Computed effects of stepwise mutations in a nanobody directed at an AlpA family phage regulatory protein

The target is an AlpA family phage regulatory protein from Halieaceae, and the sequence shown may be one domain of it. The binder is a nanobody (VHH). Residues of each chain are numbered sequentially as shown, not by an antibody numbering scheme.

Target sequence: MKNIQNSHASPGKSSELPAFISIKQLQAMLGGKSRSTINRWRNDGHLPPPIQIGANTVVWPLEEILQWRDSLIHGGA

Starting nanobody sequence: EVQLVESGGGLVQAGESLRLSCAASGSNLRITAMGWYRQPPGKQREGVAAITSFSSTVYAESVKGRFAISKANAKNTVYLQMNSLRPEDTAVYYCKVWEGLSSYWGQGTQVTVSS

In silico complex, binder last:
Amino acid sequence: MKNIQNSHASPGKSSELPAFISIKQLQAMLGGKSRSTINRWRNDGHLPPPIQIGANTVVWPLEEILQWRDSLIHGGA
Amino acid sequence: EVQLVESGGGLVQAGESLRLSCAASGSNLRITAMGWYRQPPGKQREGVAAITSFSSTVYAESVKGRFAISKANAKNTVYLQMNSLRPEDTAVYYCKVWEGLSSYWGQGTQVTVSS
Repeated sequence: MKNIQNSHASPGKSSELPAFISIKQLQAMLGGKSRSTINRWRNDGHLPPPIQIGANTVVWPLEEILQWRDSLIHGGA
Repeated sequence: EVQLVESGGGLVQAGESLRLSCAASGSNLRITAMGWYRQPPGKQREGVAAITSFSSTVYAESVKGRFAISKANAKNTVYLQMNSLRPEDTAVYYCKVWEGLSSYWGQGTQVTVSS
């Protein structure tokens, strides 16, 4: 009955990321880039701008980050 | 270039409701998110709510359950329904639009909630 061994039931996979991600999640998606690198990209306009929520929390829409990262992999078209 | 027109602010009593709207205009808009920020008197500007082009929403804890963000894609317009208003919701409210790798601010609209 449950003999299929190649299911997507692996716990802790990054595919379970929320619709809005934190800077820690963004760093992980980018291979562990430092906060200073992320902040430089924000300031230079190379990264999709974050959304501030409340006074001190910044998040990024996951789908926008995925599309942006894909453009870098393909040479930005 | 994106131009934003905000409306809907005003003076209300605590417990009442207001609806803010913000219409974005410009050629070939590729809006990825729209949202609302506020700056209370003497305080820093803070994020209130945002909605993405995929209709995902996020809210500040202080407004969850009272405020609802929505959009009308055909009009490039974002709305903020503000229910059960409190004096601490008094602030200048700003629309913000994310387009491409840029973002744009509205001029702000005053919301004043008296007890």

Both the structures and the outcomes described here are computed, and none has been measured.

The first design carries V58->L, a mutation in CDR2 of the nanobody, and is predicted to be neutral against the starting sequence. V58 rests against the target's F20, in a loop, and I53, in a strand. L58 touches the same two residues, so one nonpolar side chain stands in for another, which probably explains the small effect. Two framework contacts disappear from the model: the backbone hydrogen bond from R45 to the target's Q52, and the packing of E46 against G54. With no gain in rank, the mutation is not carried forward, and the starting sequence remains the working design.

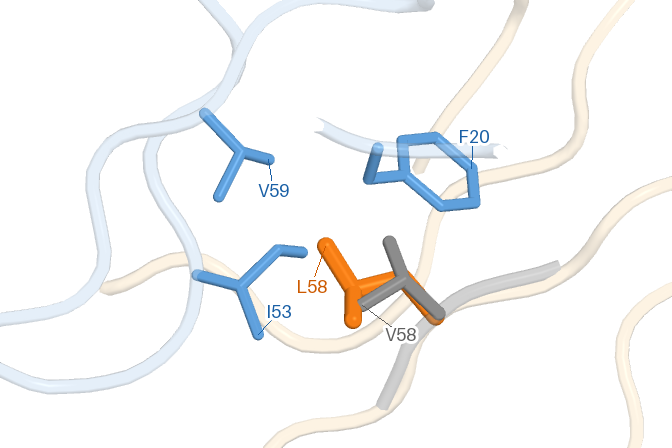
Close-up of V58->L, with the old side chain gray, the new one orange, and the target's F20, I53 and V59 blue. Each close-up shows one of several predicted models, with close polar atoms joined by dashes; the text follows the consensus of the predictions, so the two can differ.

S53->R, also in CDR2, is the next mutation, and the design that carries it ranks better than the starting sequence. S53 comes only marginally within reach of the target's E64, which lies in a helix. R53 forms a salt bridge with E64 and a hydrogen bond with Q67 in the target. The gain plausibly comes from charge, since a positive side chain now faces an acidic residue where a small neutral one made little contact. S53->R is kept, and every later design is built on it.

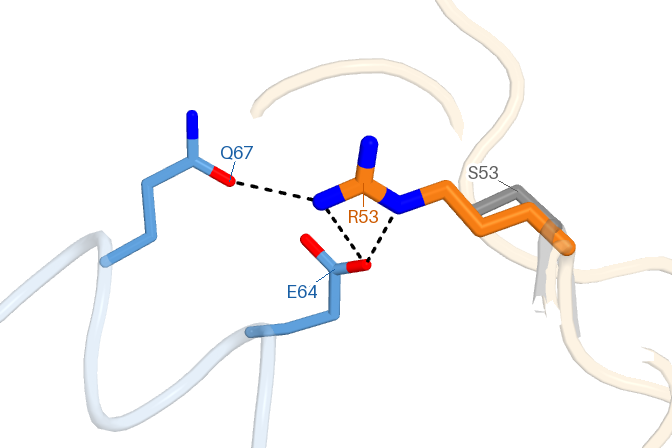
Close-up of S53->R, with the target's E64 and Q67.

The third design combines two CDR2 mutations, F54->S/S56->N, and the pair is predicted to be beneficial relative to the working design. F54 packs its aromatic ring against the target's E63, whereas S54 hydrogen-bonds to E63 through both its backbone and its side chain. At the other position, S56 touches F20 of the target, and N56 reaches both A19 and F20. The neighborhood changes as well: T52 gains a hydrogen bond to E63, and R53 gains packing and a backbone hydrogen bond to the same residue. Polar groups probably suit the acidic E63 better than an aromatic ring does, but the two mutations arrive together, and the improvement cannot be assigned to either one. Both enter the working design.

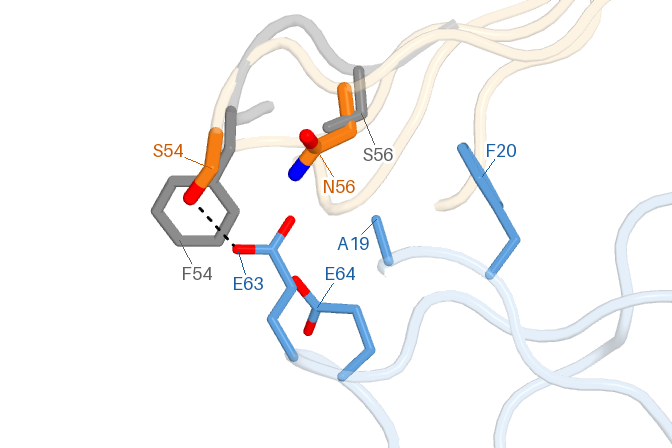
Close-up of F54->S/S56->N, with the target's A19, F20, E63 and E64.

T52->I is tested next in CDR2, and the resulting design ranks far worse than the working design. T52 packs against the target's F20 and P61 and hydrogen-bonds to E63. For I52 the prediction gives no placement reliable enough to read contacts from. A likely contributor is polarity, because isoleucine puts a purely nonpolar side chain beside a charged residue and cannot replace the hydrogen bond. T52 is retained.

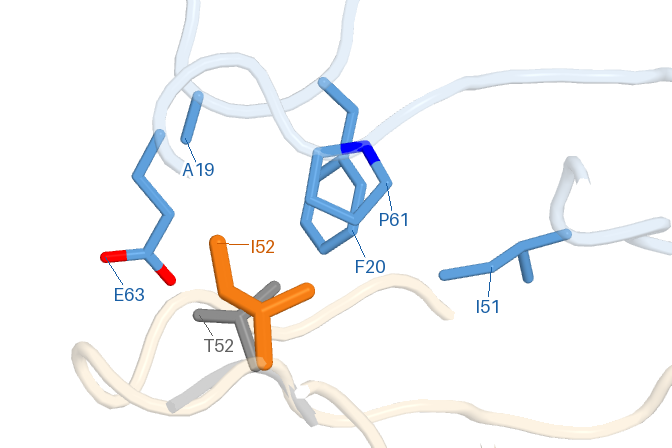
Close-up of T52->I, laid onto the earlier design's pose, with the target's A19, F20, I51, P61 and E63.

At position 56, N56->F gives a design that is predicted to be strongly deleterious. N56, one of the residues introduced with the double mutation, lies against A19 and F20 in a loop of the target. With phenylalanine there, the model no longer settles on a trustworthy arrangement of the two chains. An aromatic side chain next to F20 might look attractive on paper, yet F56 is both larger and less polar than asparagine, and either property could be responsible. The working design keeps N56.

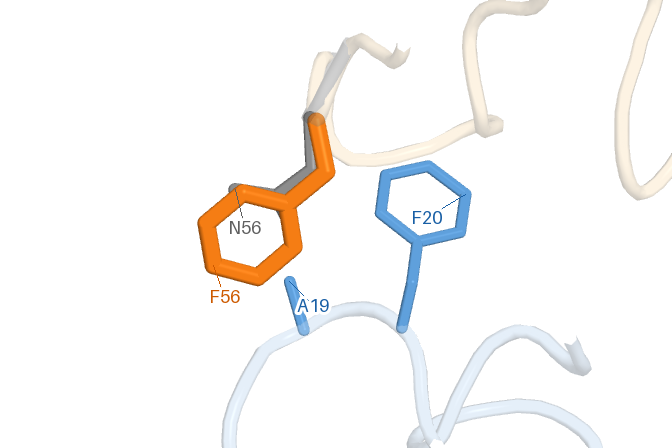
Close-up of N56->F, laid onto the earlier design's pose, with the target's A19 and F20.

The same position is then given a branched aliphatic residue, N56->I, and this design also ranks far worse than the working design. The contacts at stake are again those of N56 with the target's A19 and F20, and again no dependable pose is predicted for the replacement. Isoleucine is much closer to asparagine in size than phenylalanine is, so the loss of polarity is the more likely common factor, although the models do not prove it. N56 stays in place.

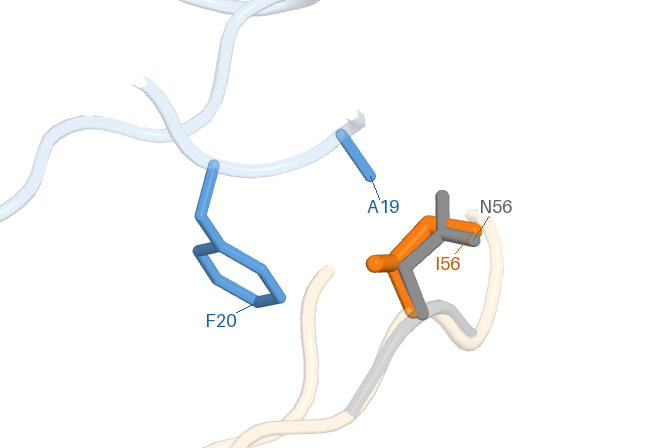
Close-up of N56->I, laid onto the earlier design's pose, with the target's A19 and F20.

A return to position 52 with an acidic residue, T52->D, yields a design predicted to be neutral. D52 still packs against the target's F20, but the contact with P61 and the hydrogen bond to E63 are gone, and the new negative charge lies close to the negative charge of E63. Nearby, R53 no longer packs on E63, and N56 loses its contact with F20. These losses would suggest a penalty, and the contacts do not explain why none appears. What aspartate does share with threonine is a polar side chain. The mutation brings no gain and is left out of the working design.

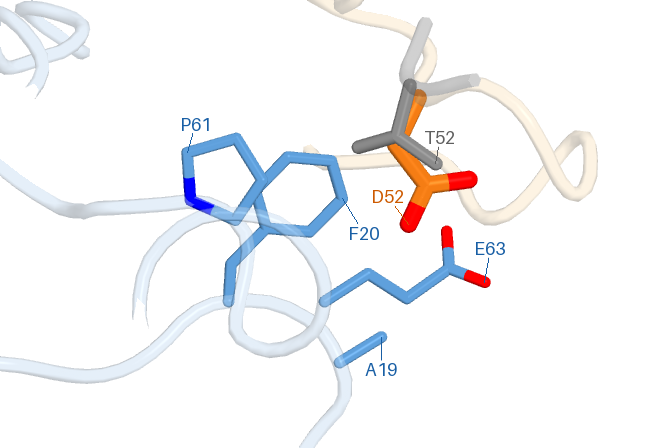
Close-up of T52->D, with the target's A19, F20, P61 and E63.

S103->T moves attention to CDR3, and the design ranks better than the working design. S103 has no lasting contact with the target, while T103 packs against P49, a proline in a target loop. The extra methyl group of threonine probably supplies this small nonpolar contact without giving up the hydroxyl. The model also loses two backbone hydrogen bonds, from R45 to Q52 and from R53 to E63, so the improvement comes despite some cost elsewhere. S103->T is carried forward, joining R53, S54 and N56 in the working design.

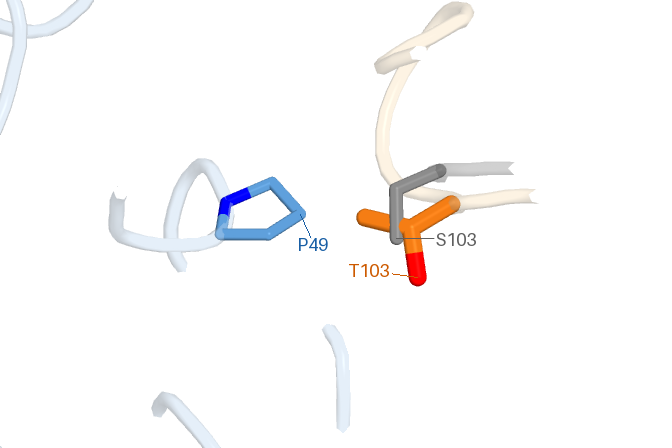
Close-up of S103->T, with the target's P49.

On this updated background, T52->I is examined a second time, and it is once more predicted to be strongly deleterious. This time the model does show where I52 goes: it packs against F20 and P61 of the target, as T52 does, but makes no hydrogen bond to E63. The nanobody also shifts on the target, and E46 loses G54, N56 loses F20 and L101 loses P48. Keeping the nonpolar contacts of position 52 is evidently not enough in the prediction, which fits the idea that a wholly nonpolar side chain is poorly suited to a site beside E63. The working design is unchanged.

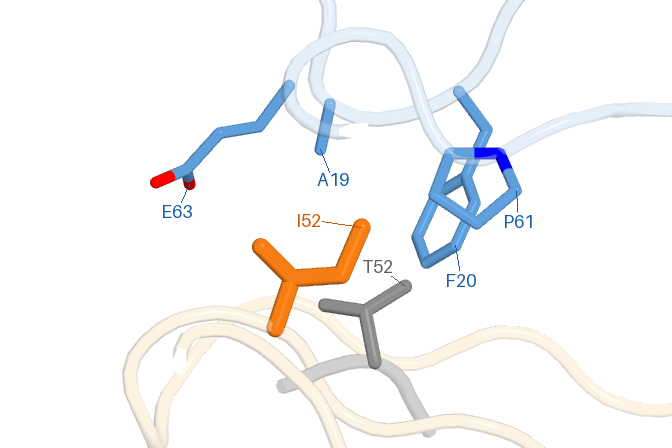
Close-up of T52->I on the updated background, with the target's A19, F20, P61 and E63.

S55->G, in CDR2, produces a design that ranks about level with the working design. Neither S55 nor G55 makes a stable contact with the target, so little direct effect would be expected from removing this side chain. The one recorded change is indirect, as R53 stops packing on the target's E63. S55 is kept, since the substitution offers no advantage.

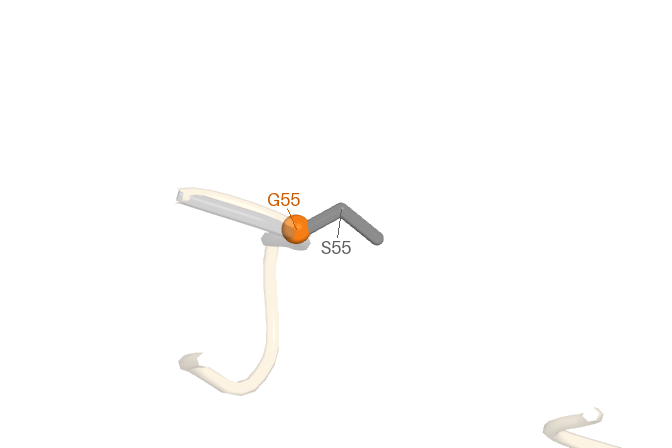
Close-up of S55->G, where no target residue is close enough to be drawn.

With V58->G, the CDR2 residue that was earlier changed to leucine is reduced to glycine, and the design ranks far worse than the working design. V58 packs against the target's F20 and I53. Glycine has no side chain with which to fill that space, and no reliable pose is predicted. Taken with the neutral result for leucine, this suggests that the position depends on having a nonpolar side chain, while the choice between valine and leucine matters much less. V58 remains.

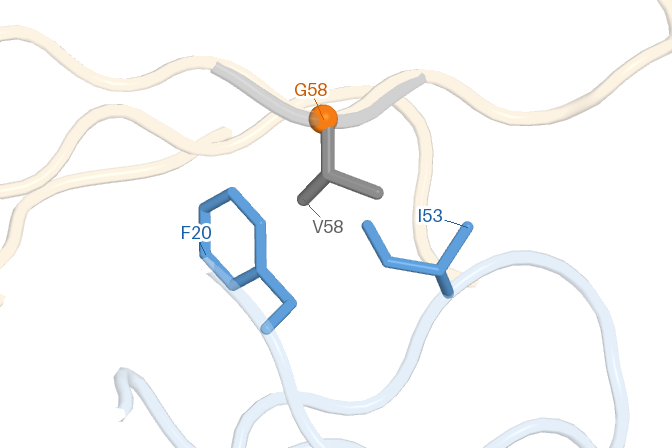
Close-up of V58->G, laid onto the earlier design's pose, with the target's F20 and I53.

In CDR3, L101->A is predicted to be deleterious, though less severely than the mutations that rank far worse. L101 packs against P48 in a target loop. A101 only grazes G45 and P49, and the contact between E46 and G54 is lost as well. The simplest reading is one of size: alanine is nonpolar like leucine but too short to cover the same proline surface. The working design retains L101.

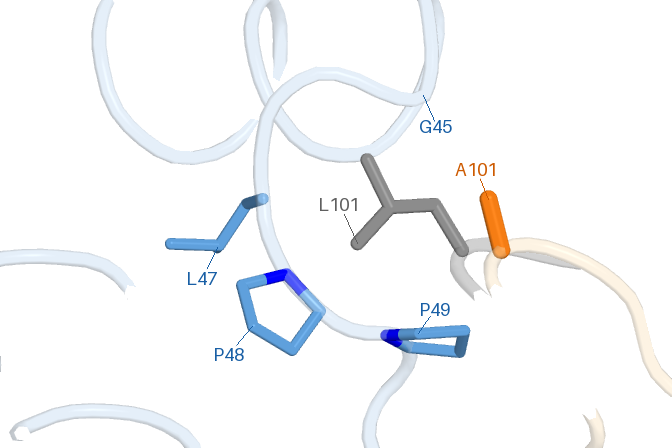
Close-up of L101->A, with the target's G45, L47, P48 and P49.

The double mutation T52->I/R53->F changes two neighboring CDR2 residues at once, and its design ranks far worse than the working design. Beforehand, T52 packs on F20 and P61 and hydrogen-bonds to E63, while R53 packs on E63, forms salt bridges with E63 and E64, and hydrogen-bonds to Q67. No dependable placement is predicted for either replacement. Losing the positive charge opposite two acidic residues is a plausible cause of harm, but T52->I is strongly deleterious without it, so this design cannot show how much R53->F contributes. Neither mutation is adopted.

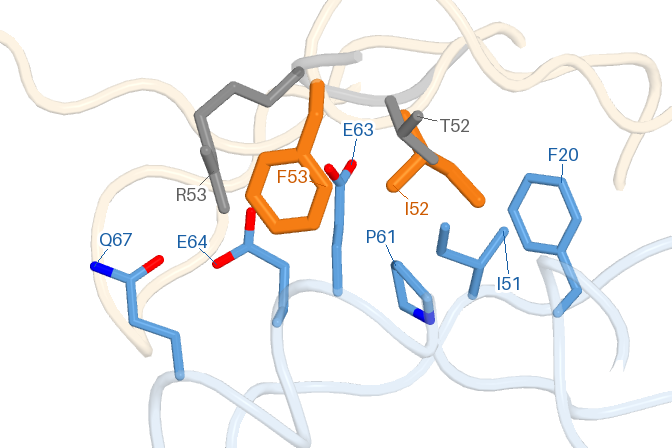
Close-up of T52->I/R53->F, laid onto the earlier design's pose, with the target's F20, I51, P61, E63, E64 and Q67.

A50->Y places a large aromatic residue at the start of CDR2, and the design is predicted to be strongly deleterious. A50 packs against I51, in a strand of the target. The prediction finds no convincing pose with tyrosine in its place. Size is the likeliest reason, because a small side chain already in contact with the target leaves little room for a much larger one. A50 is kept.

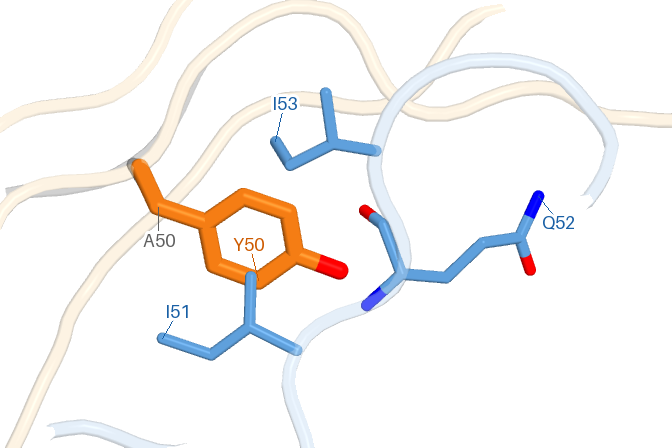
Close-up of A50->Y, laid onto the earlier design's pose, with the target's I51, Q52 and I53.

For W98->L, in CDR3, the design ranks far worse than the working design. W98 packs on the target's P49 and I51, and its side chain hydrogen-bonds to the backbone of P50. L98 keeps only the contact with P49. Leucine is smaller, lacks the aromatic ring and cannot form a side-chain hydrogen bond, so it probably cannot do the several jobs of tryptophan here. The model also loses the packing and salt bridge between R53 and E63, which may add to the penalty. W98 is retained.

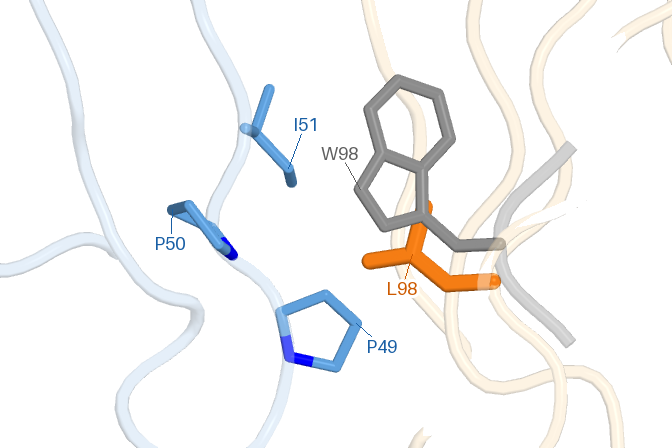
Close-up of W98->L, with the target's P49, P50 and I51.

S102->V, also in CDR3, is predicted to be neutral. Both S102 and V102 sit at the margin of the interface, each making only a slight contact with the target's P49. W98 gains a hydrogen bond to the backbone of P49, but this brings no better rank. The limited contact at position 102 probably explains why exchanging a polar residue for a nonpolar one matters so little. The mutation is not taken up.

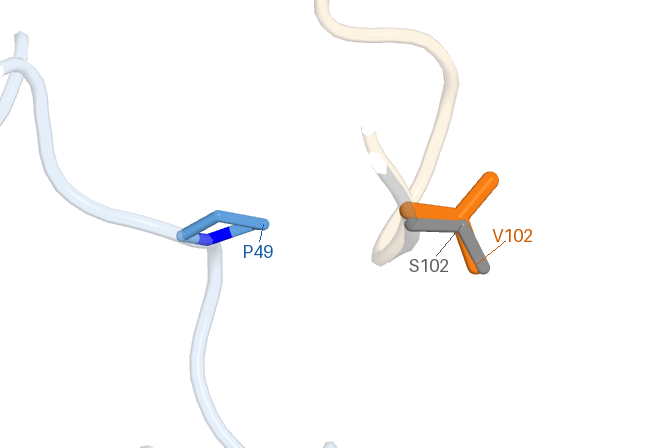
Close-up of S102->V, with the target's P49.

The best design is therefore the starting nanobody with S53->R, F54->S, S56->N and S103->T. It ranks far better than the starting sequence, and its interface is predicted with confidence, although whether it binds in reality remains unknown.

Final nanobody sequence: EVQLVESGGGLVQAGESLRLSCAASGSNLRITAMGWYRQPPGKQREGVAAITRSSNTVYAESVKGRFAISKANAKNTVYLQMNSLRPEDTAVYYCKVWEGLSTYWGQGTQVTVSS

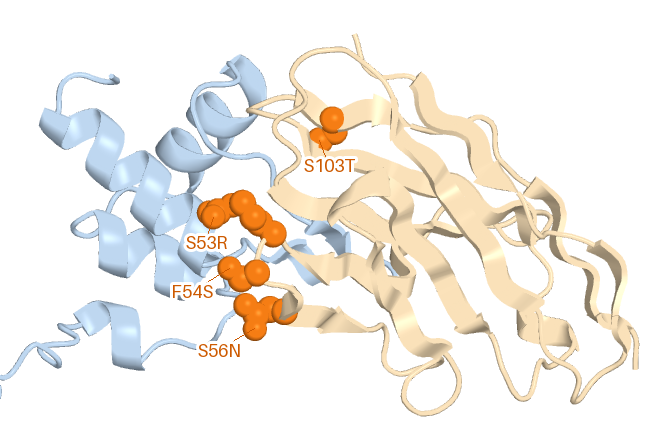
The whole final complex, with the target pale blue, the binder pale orange, and the side chains that differ from the start shown as orange spheres.

Taken together, the predictions favor a binder that meets two kinds of surface on this target. Around the acidic helix residues E63 and E64, they favor charge and polarity. Arginine at position 53 is the clearest case, because S53->R ranks better on its own. Serine at 54 and asparagine at 56 improve the rank as a pair, so their separate contributions remain open, but phenylalanine and isoleucine at 56 both rank far worse. Position 52 accepts threonine or aspartate, whereas isoleucine ranks far worse in every design that carries it.

Against the proline-rich loop and the neighboring strand, the predictions favor nonpolar side chains of the right size. They favor tryptophan at 98 and leucine at 101 over the smaller residues tried, valine or leucine at 58 over glycine, and alanine at 50 over tyrosine. Threonine at 103 adds a modest contact with P49. Positions 55 and 102 contribute little directly and tolerate the changes tested. The framework residues Y37, E46 and G47 also touch the target but are never mutated, so their importance is untested. What to avoid, on this evidence, is nonpolar bulk at 52 and 56, a large residue at 50, and any trimming of the side chains at 58, 98 and 101.